Engineer: The target is a DNA-binding NtrC family response regulator from Alphaproteobacteria.

Target sequence: MVDAPLHGCRVLVIEDEFLLADELADALRDAGAMVLGPVGTVQHAIDLIRAEARIDCAVVDVNLGGEMVFPAAELLQTRGIPFFFTTGYDASALPPSFRTVLRCEKPVDLRRLQQAISAMHSDRPEGGTVMRVPTPNR

Starting binder: DAEVERIMREYPGDLRRNVEKLKAARDAAGGGADPDDLVDRYLSEPEFRSEARKRLFKRALAIRFREALAQQ

Analyst: The structures here are modeled, so every effect on binding is a prediction rather than a measurement.

Engineer: Binder R53, in helix 4, lies against target F18 and D22 and forms a salt bridge with D22. Should R53→P bind worse than the template, our best design so far?

Analyst: No, it is predicted to bind better, and it becomes the template. Proline gives up the salt bridge but still touches both residues. Its compact, rigid ring may suit this spot better than a long, flexible chain.

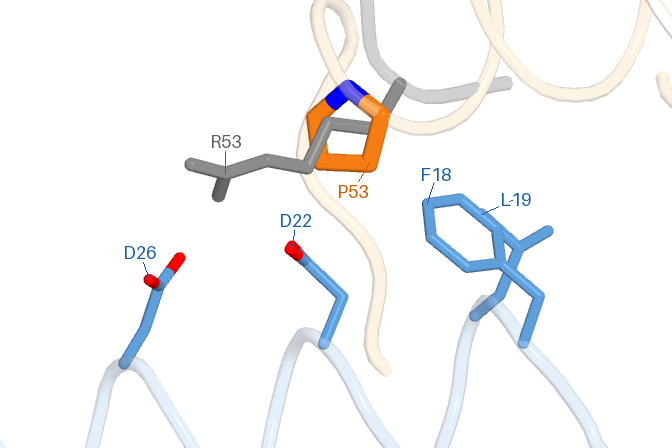
R53→P beside target F18, L19, D22 and D26, with the old side chain gray, the new one orange and target residues blue. Dashes in these pictures mark polar contacts in a single prediction; some don't hold up in repeat predictions, and the text doesn't count them.

Engineer: Binder Y11 sits in a loop, among target D16, E17, F18, A21 and G40. Which binds more strongly, Y11→N or the template?

Analyst: The template, by a large predicted margin. Asparagine reaches only target F18, and binder E10 loses its hydrogen bond to target H44. A small polar group probably cannot cover the surface that the ring does.

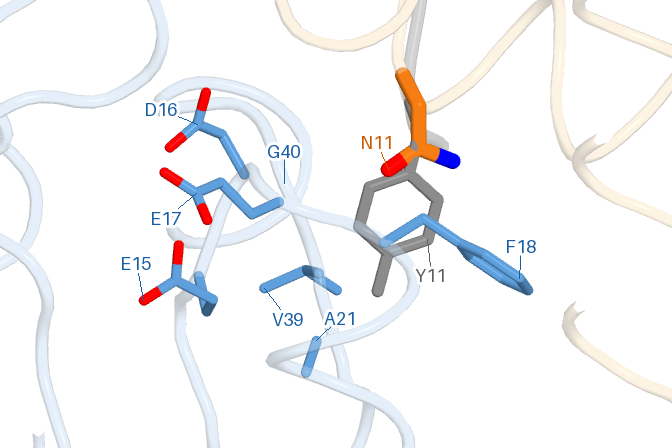
Y11→N with target D16, E17, F18, A21 and G40.

Engineer: Binder F57, in helix 4, touches target F18 and L19. Is binding up, down or flat after F57→I?

Analyst: Flat in the prediction, so the template stays. Isoleucine meets the same pair, while binder E10 gains contact with target V39 and a hydrogen bond to the target's G40 backbone. A branched hydrophobic chain seems able to stand in for this ring.

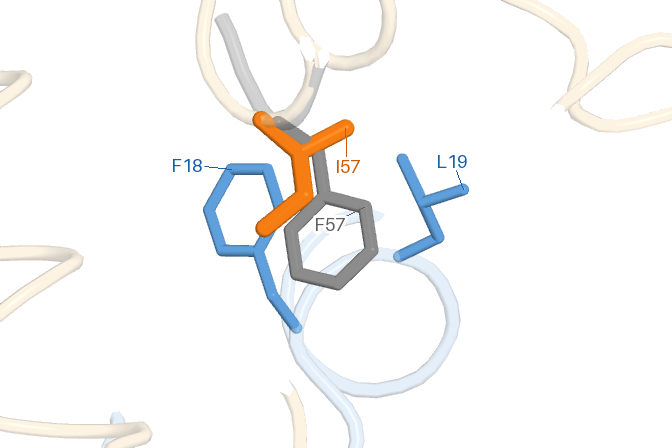
F57→I beside target F18 and L19.

Engineer: Y11→F removes the hydroxyl from the binder ring lying against target D16, E17, F18, A21 and G40. Should this mutant bind worse than the template?

Analyst: No, better binding is expected, and the edit is kept. Phenylalanine holds those contacts and adds target P38, and the backbones of binder E10 and target G40 form a hydrogen bond. The ring may settle in more easily without a polar tip to accommodate.

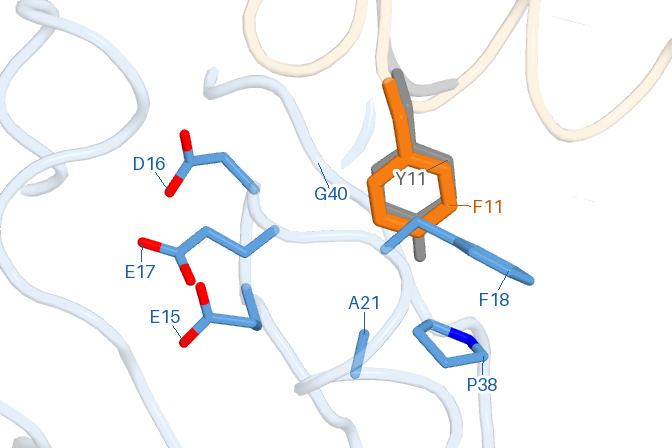
Y11→F among target D16, E17, F18, A21, P38 and G40.

Engineer: Binder R6, in helix 1, hydrogen-bonds to the target backbone at G37 and P38. How does R6→G rank against the template?

Analyst: Their predicted binding is about equal, and arginine stays. Glycine makes no lasting contact with the target, which suggests those hydrogen bonds add little, perhaps because water satisfies the same groups about as well.

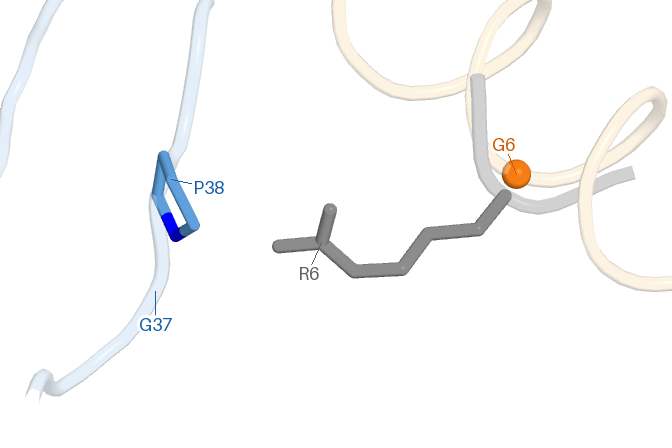
R6→G near target G37 and P38.

Engineer: Binder E10, in helix 1, touches and hydrogen-bonds to target H44, and its backbone bonds to that of target G40. Up, down or flat for E10→Y?

Analyst: Predicted binding goes up, making this the template. Tyrosine keeps the backbone bond and rests against target V39 and H44, without the hydrogen bond to the histidine. A broad ring over those side chains is probably worth more than that polar link.

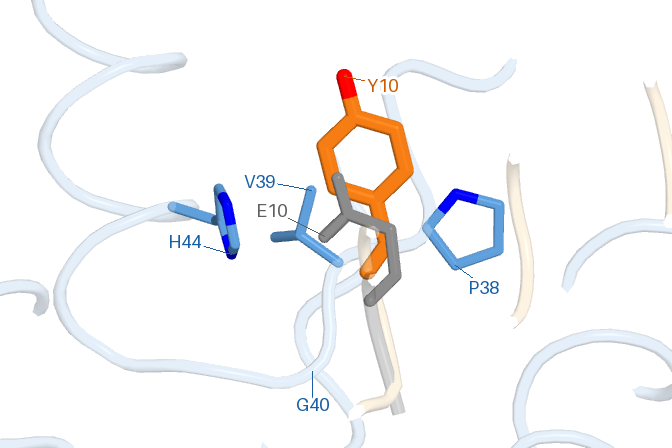
E10→Y with target P38, V39, G40 and H44.

Engineer: Take P46→K/F57→Y/Q71→A. Binder F57 touches target F18, while the binder's loop residue P46 and helix 4 residue Q71 have no stable target contact. Should this bind worse than the template?

Analyst: No, it is predicted to bind better, and all three edits carry forward. Binder K46 reaches target L19, Y57 stays on target F18, and A71 has no steady partner. In the binder's loop, F48 gains target F18, and R49 forms a salt bridge with target D22 and touches target D26. Meanwhile, binder F11 loses target G40, and binder D14 loses its hydrogen bond to the target's F18 backbone. A better-seated loop may explain the gain, but no single edit can take the credit.

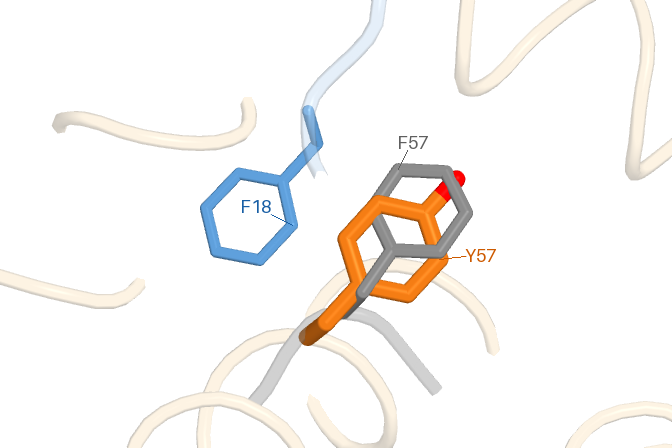
F57→Y beside target F18.

Engineer: Binder Y10 lies on target V39 and H44, binder P12 in helix 2 on target T41, and binder P53 on target F18 and D22. Which is stronger, Y10→L/P12→T/P53→V or the template?

Analyst: The template is expected to bind more strongly. Leucine preserves tyrosine's contacts, but threonine leaves target T41 and valine leaves target D22. Target F18 loses binder F48, though it gains contact and a hydrogen bond with binder D14. Replacing two prolines may loosen the fit, but the edits' effects cannot be separated.

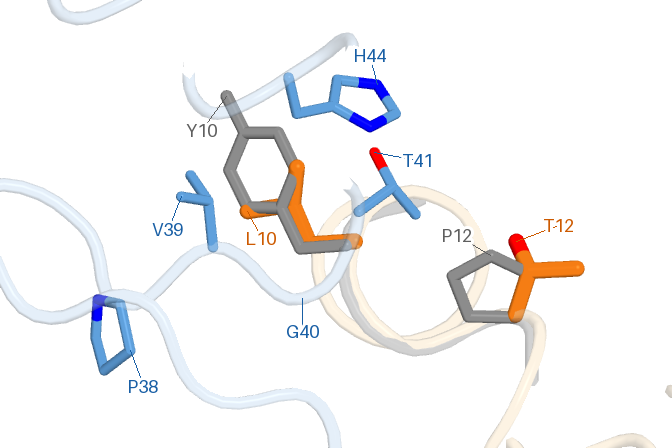
Y10→L/P12→T with target P38, V39, G40, T41 and H44.

Engineer: Binder F48 reaches from its loop to target F18 and L19. Does F48→I send binding up, down or neither?

Analyst: Far down, by prediction. Isoleucine retains only target L19. Binder K46 loses that leucine, and binder R49 loses its bridge to target D22 and its packing against target D26. The ring likely both covers the hydrophobic patch and positions its loop neighbors.

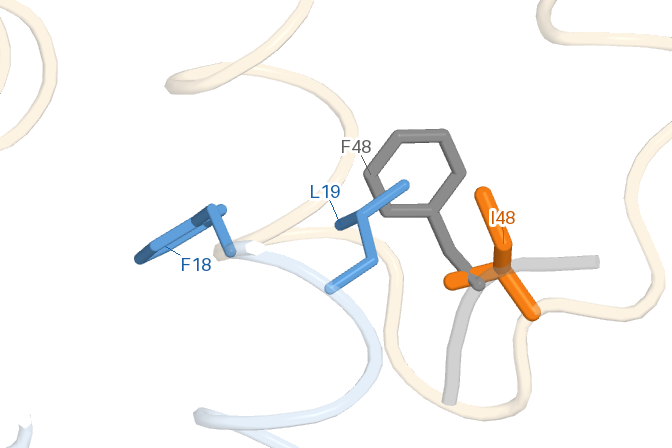
F48→I beside target F18 and L19.

Engineer: Binder D14, in helix 2, sits against another acid, target E17. Should D14→L bind worse than the template?

Analyst: Yes, it is predicted to be far worse. The mutant has no reliable placement on the target, so its contacts cannot tell us why. Aspartate might be supporting the binder's local shape, as it often does near the start of a helix.

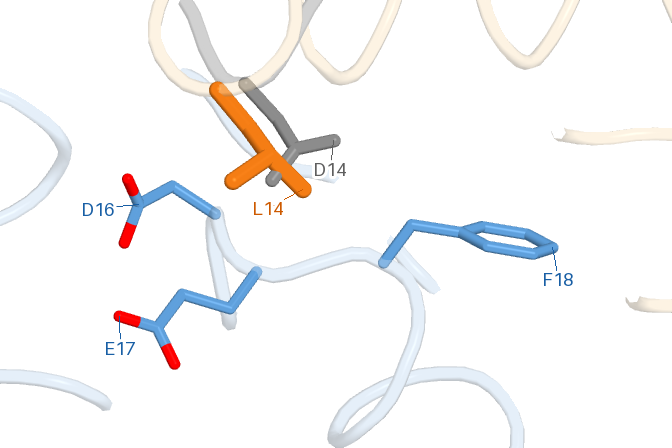
D14→L near target D16, E17 and F18.

Engineer: Binder F11 is surrounded by target D16, E17, F18, A21 and P38. Rank F11→K against the template.

Analyst: The template is far stronger in the prediction, and how the mutant would dock is uncertain. Lysine could in principle pair with the nearby acids, but a flexible charged chain apparently cannot replace the ring's flat surface.

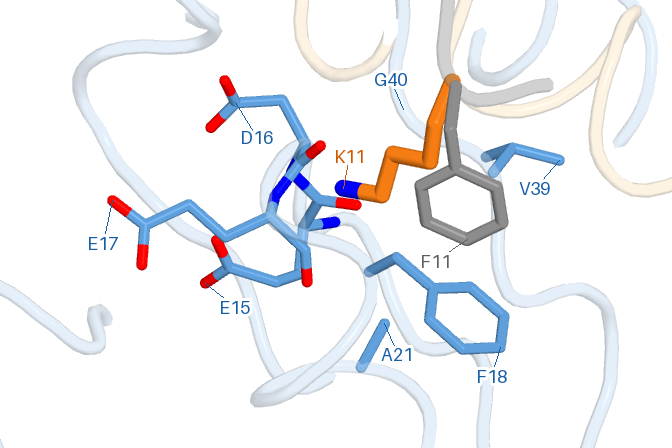
F11→K laid onto the template's pose, with target D16, E17, F18 and A21.

Engineer: Binder Y10 covers target V39 and H44 and shares a backbone hydrogen bond with target G40. Up, down or flat after Y10→R?

Analyst: Computed binding is down. Arginine keeps that bond and adds one to the target's P38 backbone, but no longer lies against the valine or histidine. Covering those side chains again seems more useful than an extra hydrogen bond.

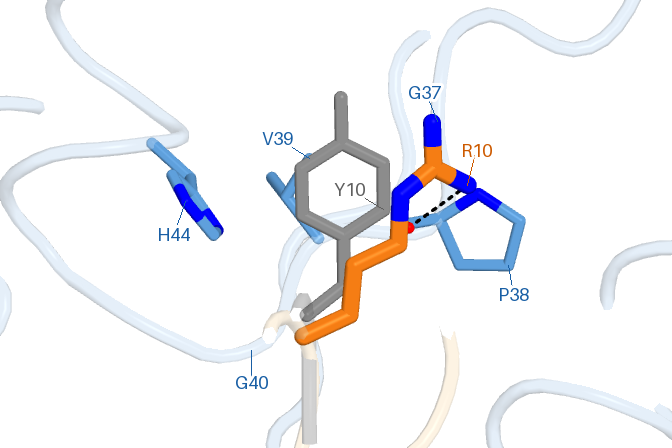
Y10→R with target G37, P38, V39, G40 and H44.

Engineer: D14→S puts a small, neutral polar residue where the binder's aspartate touches target E17. Should it bind worse than the template?

Analyst: Yes, much weaker binding is expected. Yet serine touches target E17 and hydrogen-bonds to it and to the target's F18 backbone. Binder R17 also gains a salt bridge with target E17, while binder K46 loses target L19. These contacts do not explain so large a drop.

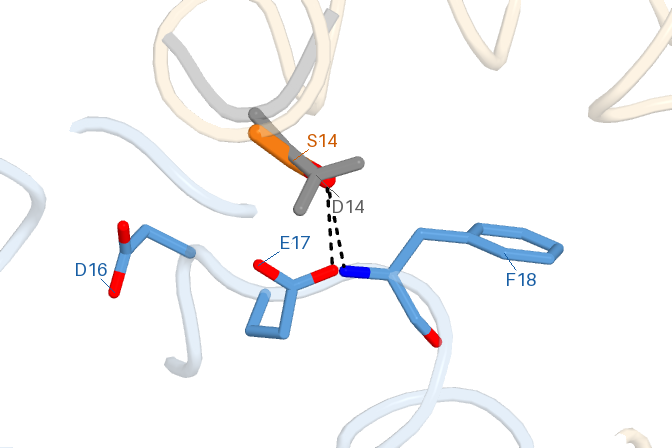
D14→S beside target D16, E17 and F18.

Engineer: Binder Y57 rests on target F18. Which binds more strongly, Y57→V or the template?

Analyst: The prediction favors the template. Valine still touches target F18, but binder F48 no longer does, although binder D14 regains its bond to that residue's backbone. Since isoleucine matches phenylalanine in an earlier template, the problem may be too little bulk more than the missing ring.

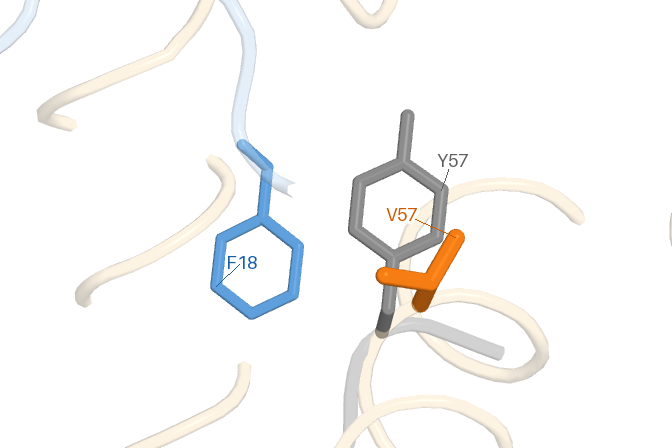
Y57→V next to target F18.

Engineer: What about F11→D, at the binder ring that meets target D16, E17, F18, A21 and P38: up, down or flat?

Analyst: Sharply down in the prediction, with no dependable bound arrangement. The likely cost is twofold: the ring's packing disappears, and a negative charge arrives beside the target's acids.

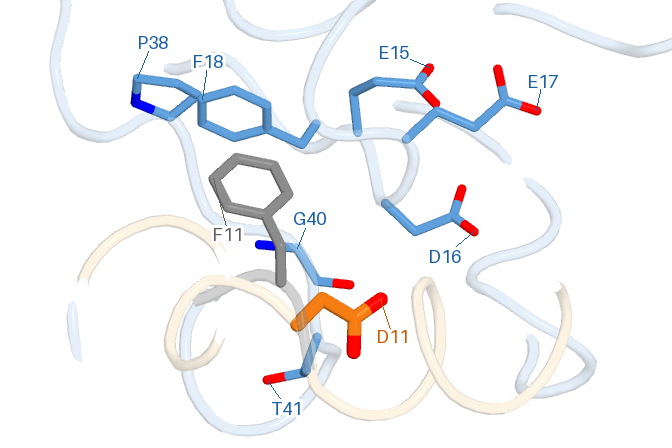
F11→D with target E15, D16, E17, F18 and P38.

Engineer: Consider F11→R/K46→W/Y57→W. Binder F11 occupies that same site, with binder K46 on target L19 and binder Y57 on target F18. Should this bind worse than the template?

Analyst: Yes, it is predicted to be far worse, and its position on the target is too uncertain to give contacts. Losing the ring at binder position 11 is a plausible cause, given the single edits there, but either tryptophan could contribute.

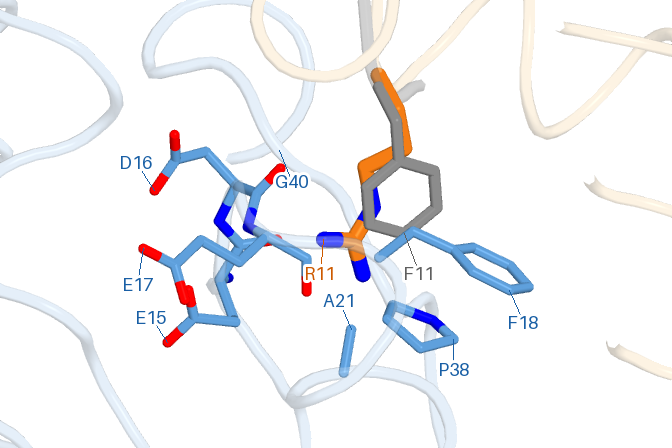
F11→R laid onto the template's pose, with target D16, E17, F18, A21 and P38.

Engineer: Binder R9, in helix 1, touches target H44. Binder D14 meets target E17, and binder P53 meets target F18 and D22. How does R9→Q/D14→N/P53→R rank against the template?

Analyst: The template is expected to bind much more strongly. Glutamine only grazes target H44, asparagine hydrogen-bonds to target E17, and arginine bridges to target D22 but leaves target F18. Earlier mutants make the edits at 14 and 53 suspects, though this one isolates neither.

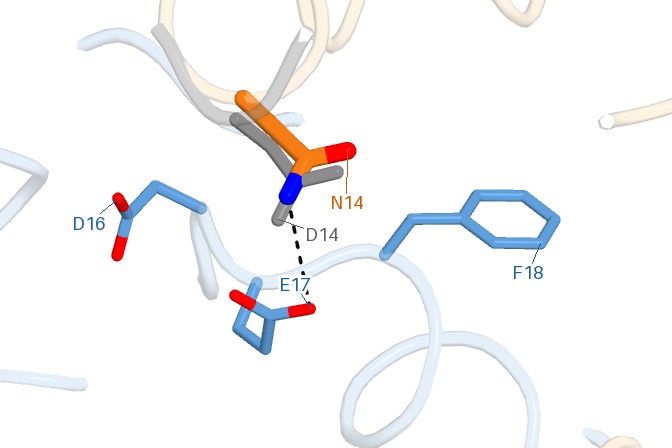
D14→N near target D16, E17 and F18.

Engineer: Binder loop residue R49 forms salt bridges with target D22 and D26 and leans on the latter. Up, down or flat for R49→K?

Analyst: Down, as modeled. Lysine touches target E23 and makes neither bridge, and binder K46 loses target L19. Positive charge alone seems insufficient; arginine's broad, forked tip probably spans the two aspartates in a way lysine cannot.

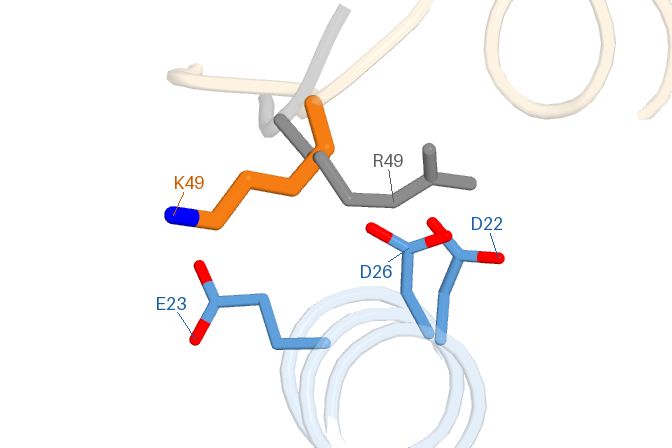
R49→K with target D22, E23 and D26.

Engineer: R49→M puts an uncharged chain in place of the binder arginine bridging target D22 and D26. Should it bind worse than the template?

Analyst: Yes, the predicted loss is large. Methionine lies on target L19, which binder K46 leaves, and binder F48 loses target F18. Binder F11 gains target V39 and G40, and binder D14 bonds to the target's F18 backbone, but these apparently cannot make up for the missing bridges and disturbed loop.

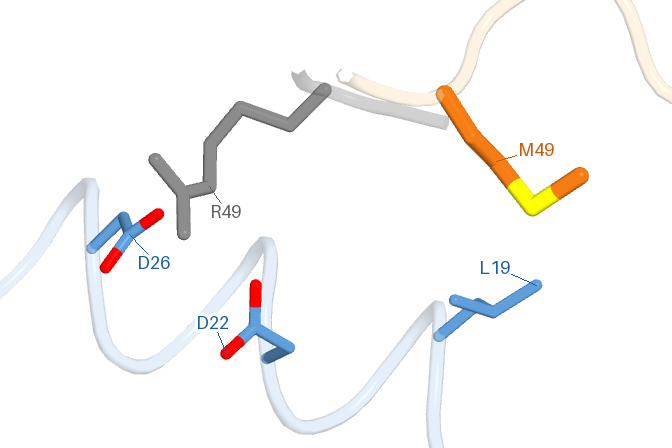
R49→M with target L19, D22 and D26.

Engineer: Which design comes out best overall?

Analyst: The one carrying E10→Y/Y11→F/P46→K/R53→P/F57→Y/Q71→A. It is predicted to bind far better than the starting binder, and its interface is modeled with confidence.

Final binder: DAEVERIMRYFPGDLRRNVEKLKAARDAAGGGADPDDLVDRYLSEKEFRSEAPKRLYKRALAIRFREALAAQ

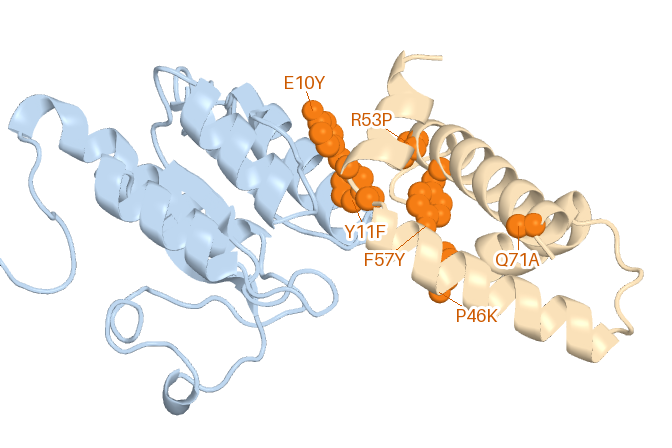
The final complex, with the target pale blue, the binder pale orange and side chains that differ from the start as orange spheres.

Engineer: What does this target want from a binder?

Analyst: The predictions favor hydrophobic cover around target F18 and L19. On the binder, that means phenylalanine at 11 and 48, proline at 53 and a bulky residue such as tyrosine at 57, with I7 and K46 alongside. They also favor tyrosine at 10, over target V39 and H44, and arginine at 49, between target D22 and D26. Aspartate is preferred at binder position 14 for reasons the contacts leave open, while position 6 tolerates losing its side chain.

They argue against small polar or charged residues at binder position 11, isoleucine at 48, valine at 57, arginine at 10, and replacing binder D14 or R49. Extra hydrogen bonds and salt bridges do not by themselves raise predicted binding here, especially when they come at the expense of packing.